# Designing a minibinder against a lipocalin family protein

The target is a Lipocalin family protein from Flavobacteriaceae. Every structure and binding outcome described here comes from a prediction model; none was measured.

Target sequence: MKQLTRIFLALSIGIFFSCTSDDDSTSPSLSNAELIIGSWTWTAQSENGVTEDLSNCNLLETYVYNGTQAEQTDYYGDACDQSYSSTENYSIDGNILTFSDVDDETDFYSEEIIELNATTLKLKYVETYQSETFTYIDTYTKIN

Starting binder, 90 residues: KIPVRVISRLSDVERVARKLKFKYGPDVEAVILLSVGEEDREEVERLVEESGGSSFEVDVFGLKVSVFPFEEGEDVDLIRDLALAEVLAQ

Co-folded model of the target and the binder:
Amino acid sequence: MKQLTRIFLALSIGIFFSCTSDDDSTSPSLSNAELIIGSWTWTAQSENGVTEDLSNCNLLETYVYNGTQAEQTDYYGDACDQSYSSTENYSIDGNILTFSDVDDETDFYSEEIIELNATTLKLKYVETYQSETFTYIDTYTKIN
Amino acid sequence: KIPVRVISRLSDVERVARKLKFKYGPDVEAVILLSVGEEDREEVERLVEESGGSSFEVDVFGLKVSVFPFEEGEDVDLIRDLALAEVLAQ
Repeated sequence: MKQLTRIFLALSIGIFFSCTSDDDSTSPSLSNAELIIGSWTWTAQSENGVTEDLSNCNLLETYVYNGTQAEQTDYYGDACDQSYSSTENYSIDGNILTFSDVDDETDFYSEEIIELNATTLKLKYVETYQSETFTYIDTYTKIN
Repeated sequence: KIPVRVISRLSDVERVARKLKFKYGPDVEAVILLSVGEEDREEVERLVEESGGSSFEVDVFGLKVSVFPFEEGEDVDLIRDLALAEVLAQ
């Protein structure tokens, strides 16, 4: 009478640590570079604090930021149903958004991010000509 | 190297031209392709006739921007290429 008992030792390590994620450590606030990613439609413009109207086709104008490139789509035609797209490289350093030509990085320009959250992007552009200052503000609204 | 914008309203030409010249600098030639709506047609035809060609120019802070009108249904990529060829031939 011989019985061989095989004991299988199943080592299961319960790796469910109670959630001790640092309770005082909220999710870090999103950077401007993270917040800008996505699609935006043009919703307002001003020059020197004076609001200027946007046309029906202007209100469809769209900017898509993917992390490295921004695609602008202009709309035209009587029904605003025809489009023309162009793409630039972009980078963000703090509140400065810089666009550059995809074929020539020395061809660049910058705008200031004066508001950016989950729903709203405001870009400020300041020009000086013959000692006069022109301040432009464009407002965009997040799509999706 | 020649920035191009497509717009749908004659009243936007000057603002877009200013933005193009300030964005790309005084040494950059810029092109606006203007999709002509009915409300703008008569004035656009007048401007083109006064220029003696198929386009007109806008002076922006002493810099020139060329405006090429086109009709809905025309091939915008062809209009762009013709406009660029005309600008480069100057």

The starting design lays helix 1 and parts of its sheet, loops and helix 3 across a target face rich in acids and tyrosines. On helix 1, the binder's R15, R18 and K19 form salt bridges with target E52, E47 and D138, while F22 lies against target Y125 and E127. On strand 1, R5 pairs with target E61 and D74. Binder V6, S35, F70 and V76 gather around target Y76, and loop residue F61 meets target Y129 and F134. Each trial changes the best design so far, called the parent.

## R15E and K19Y

Problem: What happens when two basic residues on helix 1 become an acid and an aromatic?

Solution: The pair is computed to be unfavorable, so the parent stays. R15 had bridged target E52 and both hydrogen-bonded to and leaned on Q45; E15 keeps only the hydrogen bond. K19 gives up its salt bridge with D138, while Y19 hydrogen-bonds to E111 and rests on Y125. A likely reason is the loss of positive charge facing target acids.

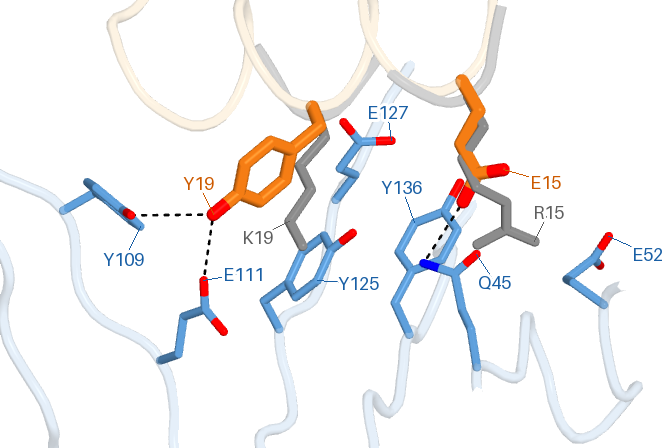
Close-up of R15E and K19Y, with the old side chains gray, the new ones orange and target residues including Q45, E52, E111 and Y125 blue. Throughout, dashed lines are the polar contacts of just the one model drawn; the text goes by what most predictions agree on, which may be fewer bonds.

## F22E and F61D

Problem: Can two phenylalanines, one on helix 1 and one in a loop, be exchanged for acids?

Solution: This trial is predicted to diminish binding by a large margin, and the parent is kept. F22 had covered target Y125 and E127; E22 sits against Y125 and Y136. D61 still meets Y129 but loses F134 and the backbone hydrogen bond F61 made to Y129. R15 also loses its bridge to E52. Acids probably suit these aromatic surroundings poorly, especially with E127 nearby.

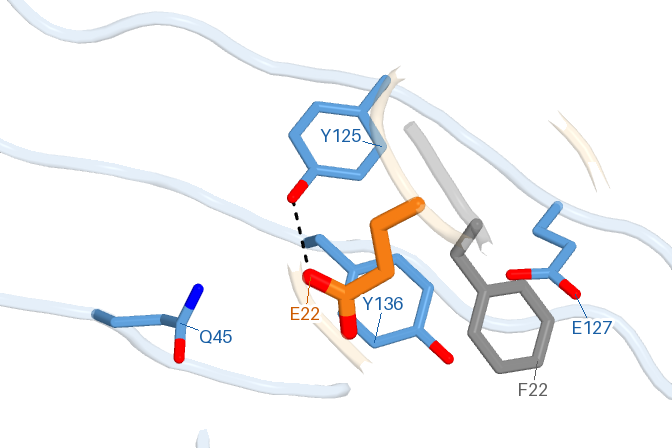
Close-up of F22E, with the old binder laid onto the new pose, near target Q45, Y125, E127 and Y136.

## R5L, R15F and V76T

Problem: What if strand 1 and helix 1 each trade an arginine for a greasy residue, while V76 on helix 3 turns polar?

Solution: The combination is computed to be strongly unfavorable; the parent remains. L5 finds no lasting partner where R5 had bridged target E61 and D74. F15 covers W42 and Q45 but cannot replace R15's bridge to E52. T76 hydrogen-bonds to Y76 and still touches Y84. The lost charge pairs are the likeliest cause, though the three substitutions are not separated.

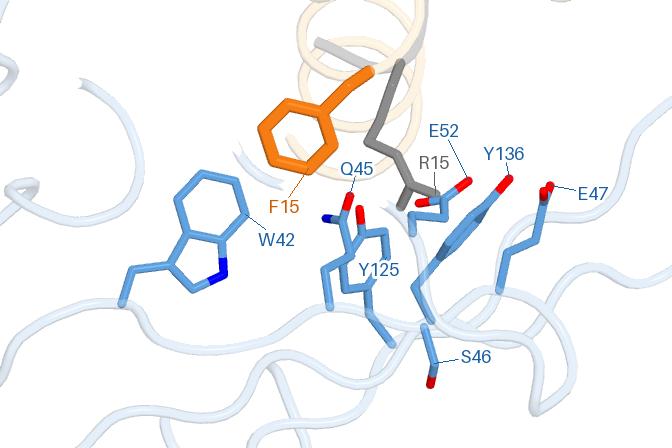
Close-up of R15F, with target residues including W42, Q45 and E52.

## R9H and K23L

Problem: Does it matter if R9, in a loop, becomes histidine and K23, on helix 1, becomes leucine?

Solution: Predicted binding is essentially unchanged, and the parent is retained. H9 only grazes target S55, which R9 had leaned on. L23 keeps K23's contact with Y109 and adds E111. Elsewhere, K1 gains a salt bridge with E88, and S8 a hydrogen bond to the backbone of G77. Small gains and losses may simply balance.

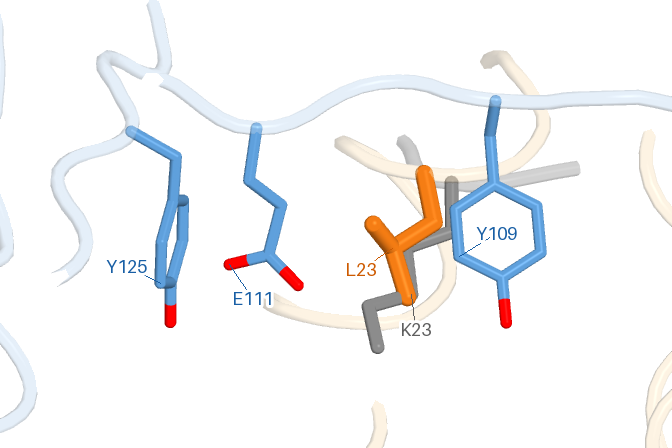
Close-up of K23L, with target Y109, E111 and Y125.

## R9H and K21R

Problem: What if the same loop histidine is paired with a lysine-to-arginine change at helix 1 position 21?

Solution: This trial is predicted to boost binding plainly, and the design becomes the new parent. K21 had no steady partner, whereas R21 forms a salt bridge with target E127. H9 again only skims S55, S8 gains a hydrogen bond to the backbone of G77, and R15 loses its bridge to E52. The new charge pair at E127 is a plausible reason, but K21R was not tested alone.

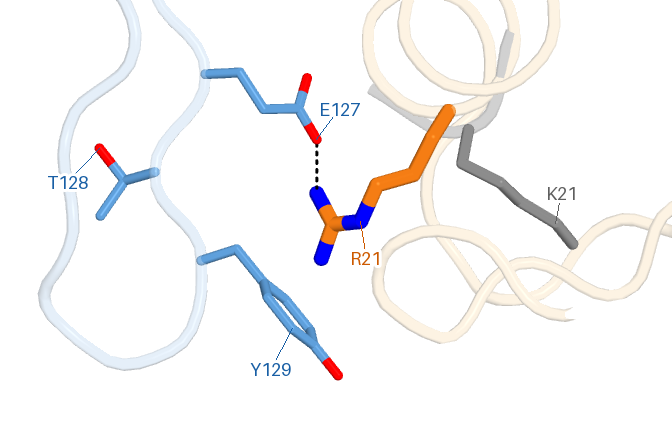
Close-up of K21R, with target E127, T128 and Y129.

## D12A, G62K and R80Y

Problem: Can helix 1, a loop and helix 3 absorb these three changes at once?

Solution: The trio is computed to be highly unfavorable, so the parent holds. In the parent, D12 hydrogen-bonds to target N58, G62 lightly meets Y129, and R80 lies on Y84. The model does not place the replacements reliably, so their contacts cannot explain the result or single out one substitution.

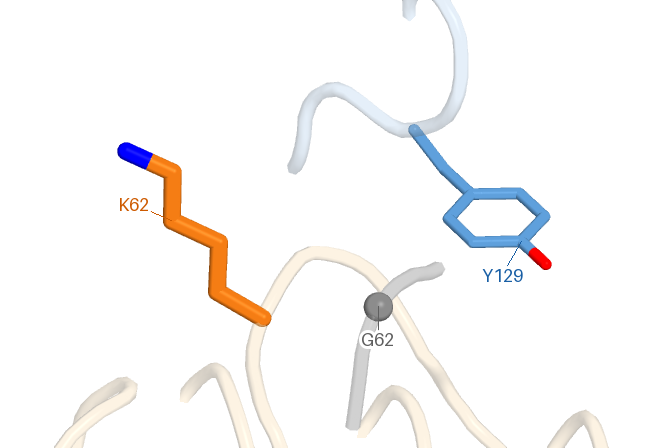
Close-up of G62K, with target Y129.

## R18M and V76Q

Problem: What follows when R18 on helix 1 loses its charge and V76 on helix 3 becomes polar?

Solution: The pair is predicted to diminish binding, and the parent is kept. R18 had bridged target E47 and hydrogen-bonded to Y136; M18 instead rests on E127, F134 and Y136. Q76 still covers Y76 and Y84. F22 gains Y109 and Y24 gains D107, but R5 loses its bridges to E61 and D74. Fewer charge pairs may outweigh the added contact.

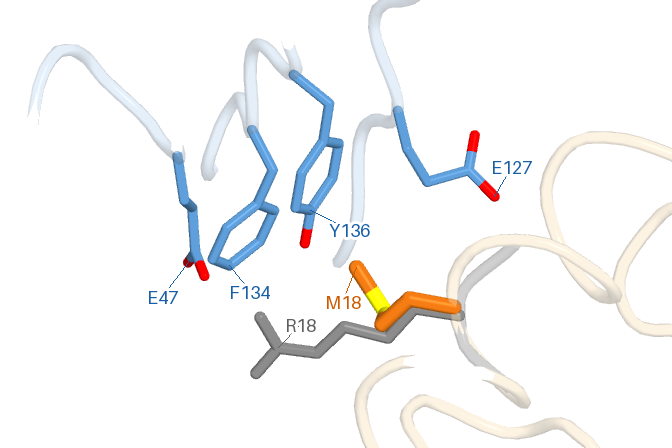
Close-up of R18M, with target E47, E127, F134 and Y136.

## S11E, I79V and R80V

Problem: How much do one helix 1 position and two helix 3 positions matter?

Solution: Together they are computed to be neutral, and the parent stays in place. Positions 11 and 79 have no steady target contact before or after. V80 leans on target Y84 just as R80 did. V6 gains a backbone hydrogen bond to D74, and E72 one to Q82. The little-changed contacts at the edited positions fit the flat outcome.

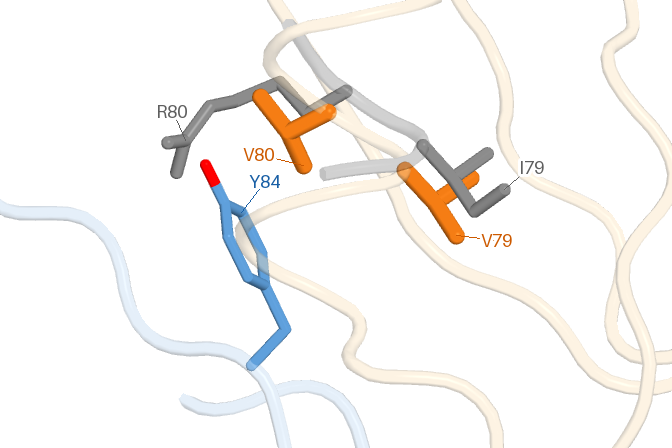
Close-up of R80V and I79V, with target Y84.

## R18Q and F61M

Problem: Can R18 on helix 1 become neutral while loop residue F61 becomes methionine?

Solution: Predicted binding barely moves, so the parent is not replaced. Q18 only brushes target E47 and Y136, giving up R18's salt bridge and hydrogen bond. M61 keeps Y129 and F134 but drops F61's contact with E127. Methionine is also nonpolar, which may be why the loop contact largely survives.

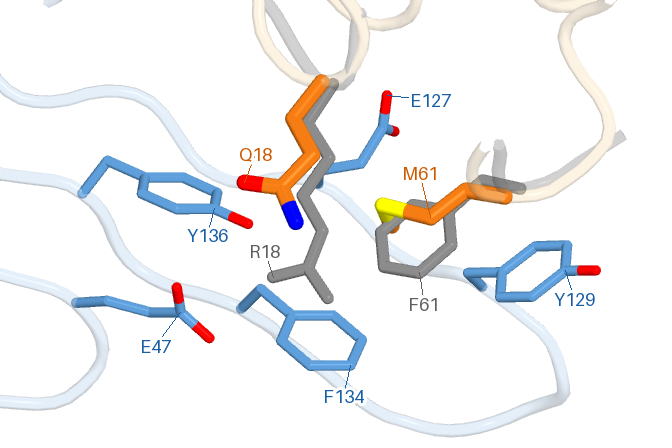
Close-up of F61M and R18Q, with target residues including E47, Y129, F134 and Y136.

## V4A and Y24R

Problem: What if strand 1 is trimmed at V4 and helix 1 gains an arginine at position 24?

Solution: The outcome is predicted to be level with the parent, which remains. A4 skims target Y84 as V4 did. Y24 had only a slight contact with E88, while R24 bridges D107. V6 gains a backbone hydrogen bond to D74 and F22 reaches Y109, but K23 loses its hydrogen bond to Y109. That loss may offset the new charge pair.

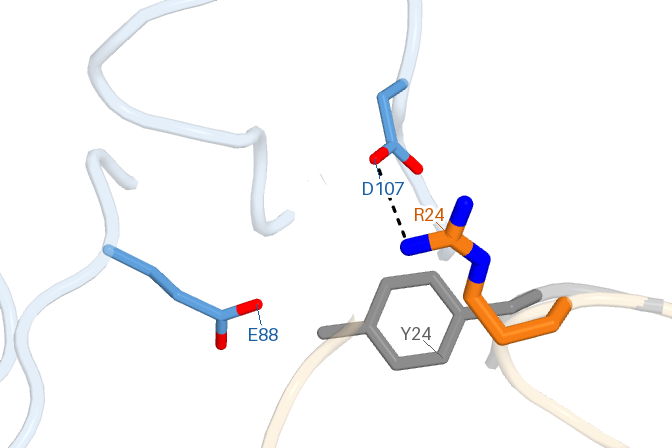
Close-up of Y24R, with target E88 and D107.

## V16T, R21K and F22H

Problem: Will helix 1 accept a lysine at 21 and a histidine at 22, along with threonine at 16?

Solution: The set is computed to be unfavorable; the parent stands. K21 preserves the salt bridge with target E127, and position 16 has no steady contact either way. H22 keeps Y125, trades E111 for E127, and hydrogen-bonds to E127 and the backbone of S110. R18 gains E52 and Y136, and V6 a backbone hydrogen bond to D74. These added contacts do not explain the decline; histidine's greater polarity is one possibility.

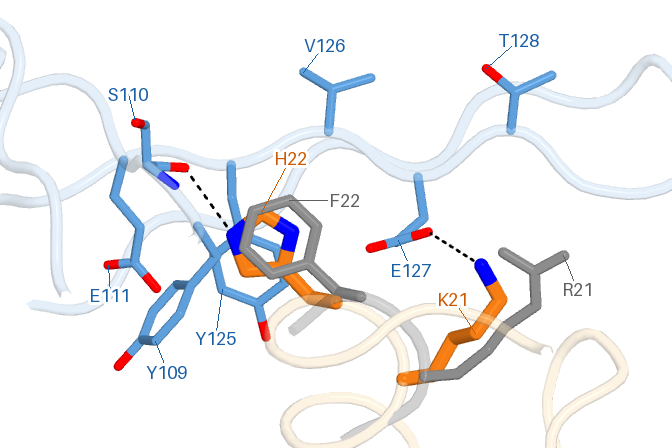
Close-up of F22H and R21K, with target residues including S110, Y125 and E127.

## K19Q, F22M and K23F

Problem: What happens when three helix 1 residues, two basic and one aromatic, change together?

Solution: This trial is predicted to diminish binding greatly, so the parent is unchanged. K19 had bridged target E111 and D138 and rested on Y125; Q19 holds nothing steadily. M22 covers Y109 and Y125 but leaves E111. F23 reaches E88, F99 and Y109 without K23's hydrogen bond to Y109. R18 gains Y136, while R5 loses E61. Removing two positive charges near acids probably contributes.

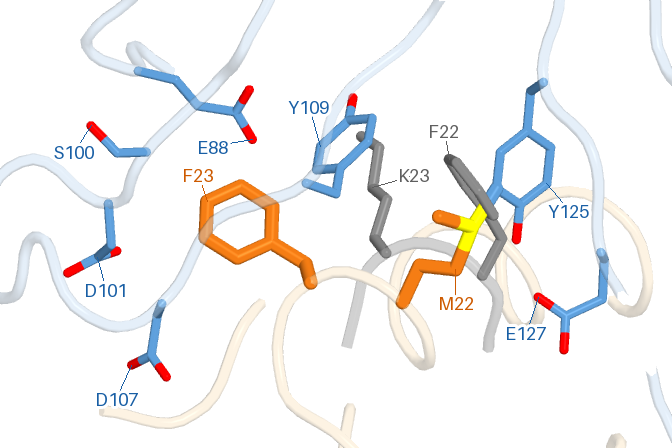
Close-up of F22M and K23F, with target residues including E88, Y109 and Y125.

## S35E and F61L

Problem: Can strand 2 take an acid at position 35 while the loop takes leucine at 61?

Solution: The pair is computed to be very unfavorable, and the parent is retained. E35 stays on target Y76 and hydrogen-bonds to the backbone of G77. Yet E72 loses its contact with G77 and its hydrogen bond to the backbone of D78. L61 keeps Y129 and F134 but not E127. R18 gains E52 and Y136, and F22 gains Y109. Another acid near D78 may be unwelcome, but leucine's share is unknown.

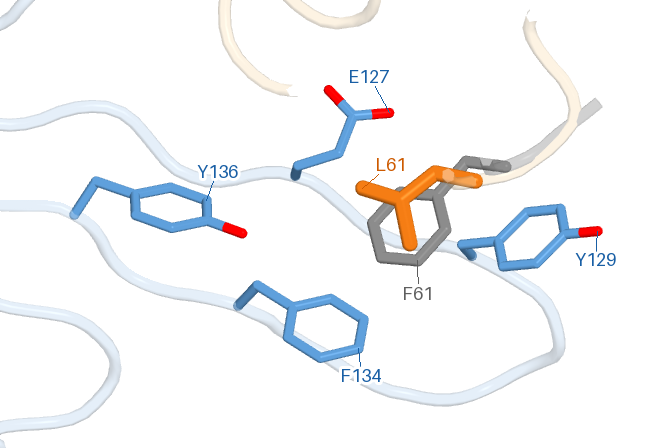
Close-up of F61L, with target E127, Y129, F134 and Y136.

## R5L and V76I

Problem: What if R5 on strand 1 becomes leucine again, now beside a larger aliphatic residue at helix 3 position 76?

Solution: The change is predicted to diminish binding, leaving the parent in place. I76 touches target Y76 and Y84 exactly as V76 did. L5 has no steady partner, so the bridges to E61 and D74 disappear; R18 gains one to E52. Losing R5's charge is the likelier cause, although the two substitutions came together.

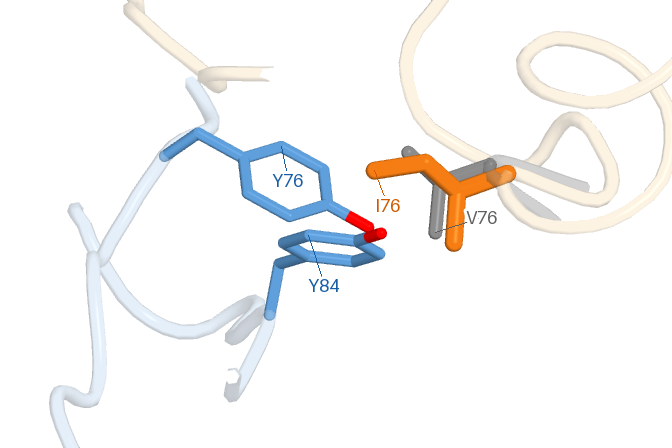
Close-up of V76I, with target Y76 and Y84.

## I7L, K19Q and E72R

Problem: Would a basic residue at loop position 72 help, alongside I7L on strand 1 and K19Q on helix 1?

Solution: The trio is computed to be unfavorable, and the parent persists. R72 bridges target D78, where E72 had sat near the like charges of D78 and D81 while hydrogen-bonding to D78's backbone. Q19 retains only faint contacts, losing K19's bridges to E111 and D138. L7 adds a light touch on N58. V4, R5 and V6 gain contacts, but K23 loses its hydrogen bond to Y109. The lost K19 charge may outweigh the gain at 72.

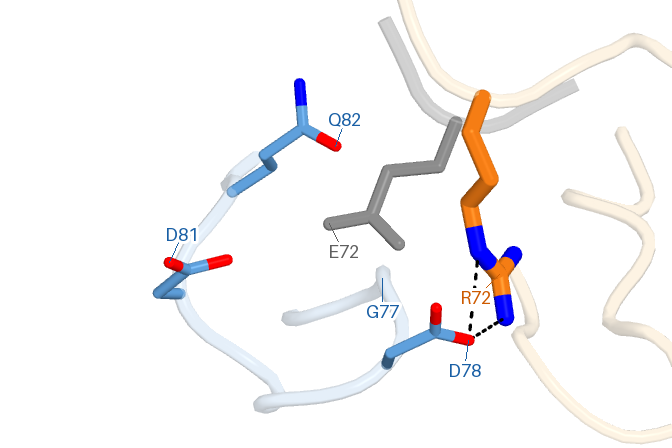
Close-up of E72R, with target G77, D78, D81 and Q82.

## R21K, S35L and F61E

Problem: What if the loop takes an acid at 61 while strand 2 takes leucine and helix 1 returns to lysine at 21?

Solution: This combination is predicted to diminish binding severely, so the parent survives. K21 keeps its bridge to target E127, and L35 covers Y76 and G77. E61 still meets Y129 but loses F134 and lies near E127, a like charge. The binder also shifts, costing R5 its bridges to E61 and D74 and R18 its bridge to E47. Repulsion at E127 is a reasonable suspect.

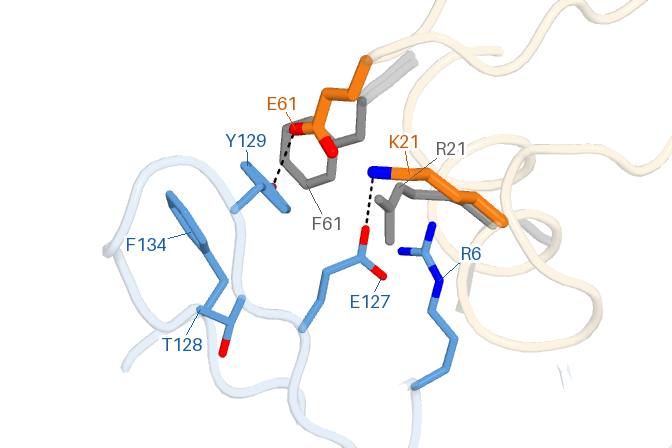
Close-up of F61E and R21K, with target residues including E127, Y129 and F134.

## S8A, V28A and E29K

Problem: What do three loop substitutions do, one at the interface and two away from it?

Solution: They are predicted to boost binding plainly, and this design becomes the parent. S8 had touched target Y76 and hydrogen-bonded to the backbone of G77; A8 gives up that bond and rests on C57 and Y76. Positions 28 and 29 have no steady target contact before or after, and Y24 gains D107. Alanine's nonpolar character may suit C57 and Y76, but the contacts do not settle which substitution matters.

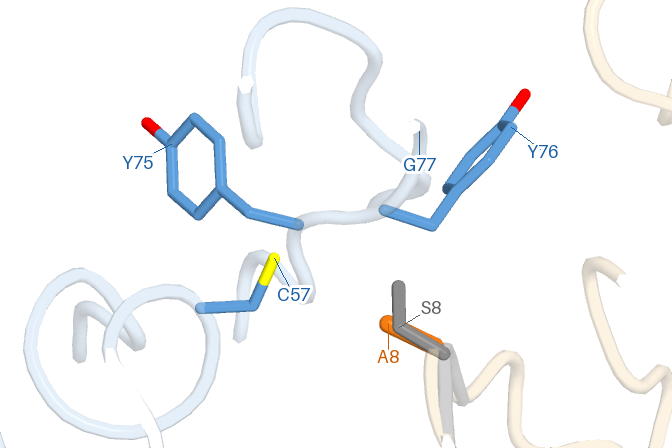
Close-up of S8A, with target C57, Y75, Y76 and G77.

## The final design

The last parent is the overall best, and its predicted improvement over the start is large. It carries S8A, R9H, K21R, V28A and E29K.

Final binder: KIPVRVIAHLSDVERVARKLRFKYGPDAKAVILLSVGEEDREEVERLVEESGGSSFEVDVFGLKVSVFPFEEGEDVDLIRDLALAEVLAQ

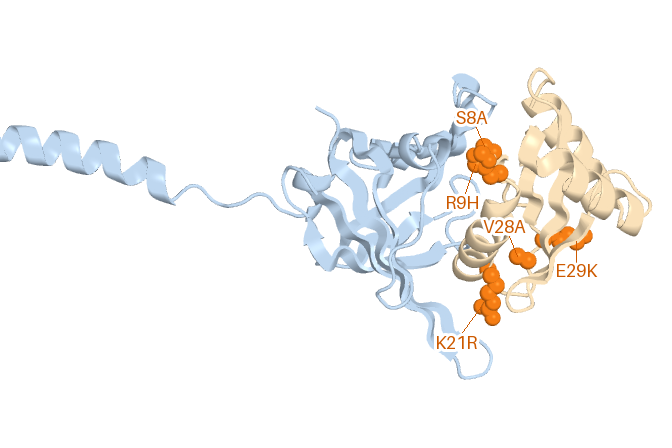
The whole final complex, with the target pale blue, the binder pale orange and the side chains that differ from the start shown as orange spheres.

## What this target wants from a binder

The predictions favor basic side chains facing the target's acids. R5 serves E61 and D74, K19 serves E111, and R21 serves E127. Leucine at 5, and tyrosine or glutamine at 19, appear only in trials predicted to be worse, always with other changes. R18 pairs with E47, but its charge looks less essential, since R18Q with F61M is computed to be neutral.

They also favor phenylalanine at 22, against E111 and Y125: glutamate, histidine and methionine all appear in losing combinations. At 61, a large nonpolar residue facing Y129 and F134 is favored. Methionine is tolerated in its one trial, leucine remains uncertain, and both acids accompany large predicted losses.

Around Y76, small or nonpolar residues at 8, 35 and 76 fit the best design. Both replacements of S35 fall in strongly losing trials, each alongside a change at 61, so its own role is unresolved. Positions 23, 24 and 80 each tolerate at least one replacement.

Above all, the predictions advise against placing new acids beside E52 or E127, and against giving up several basic contacts at once. More contacts alone do not guarantee a better predicted result.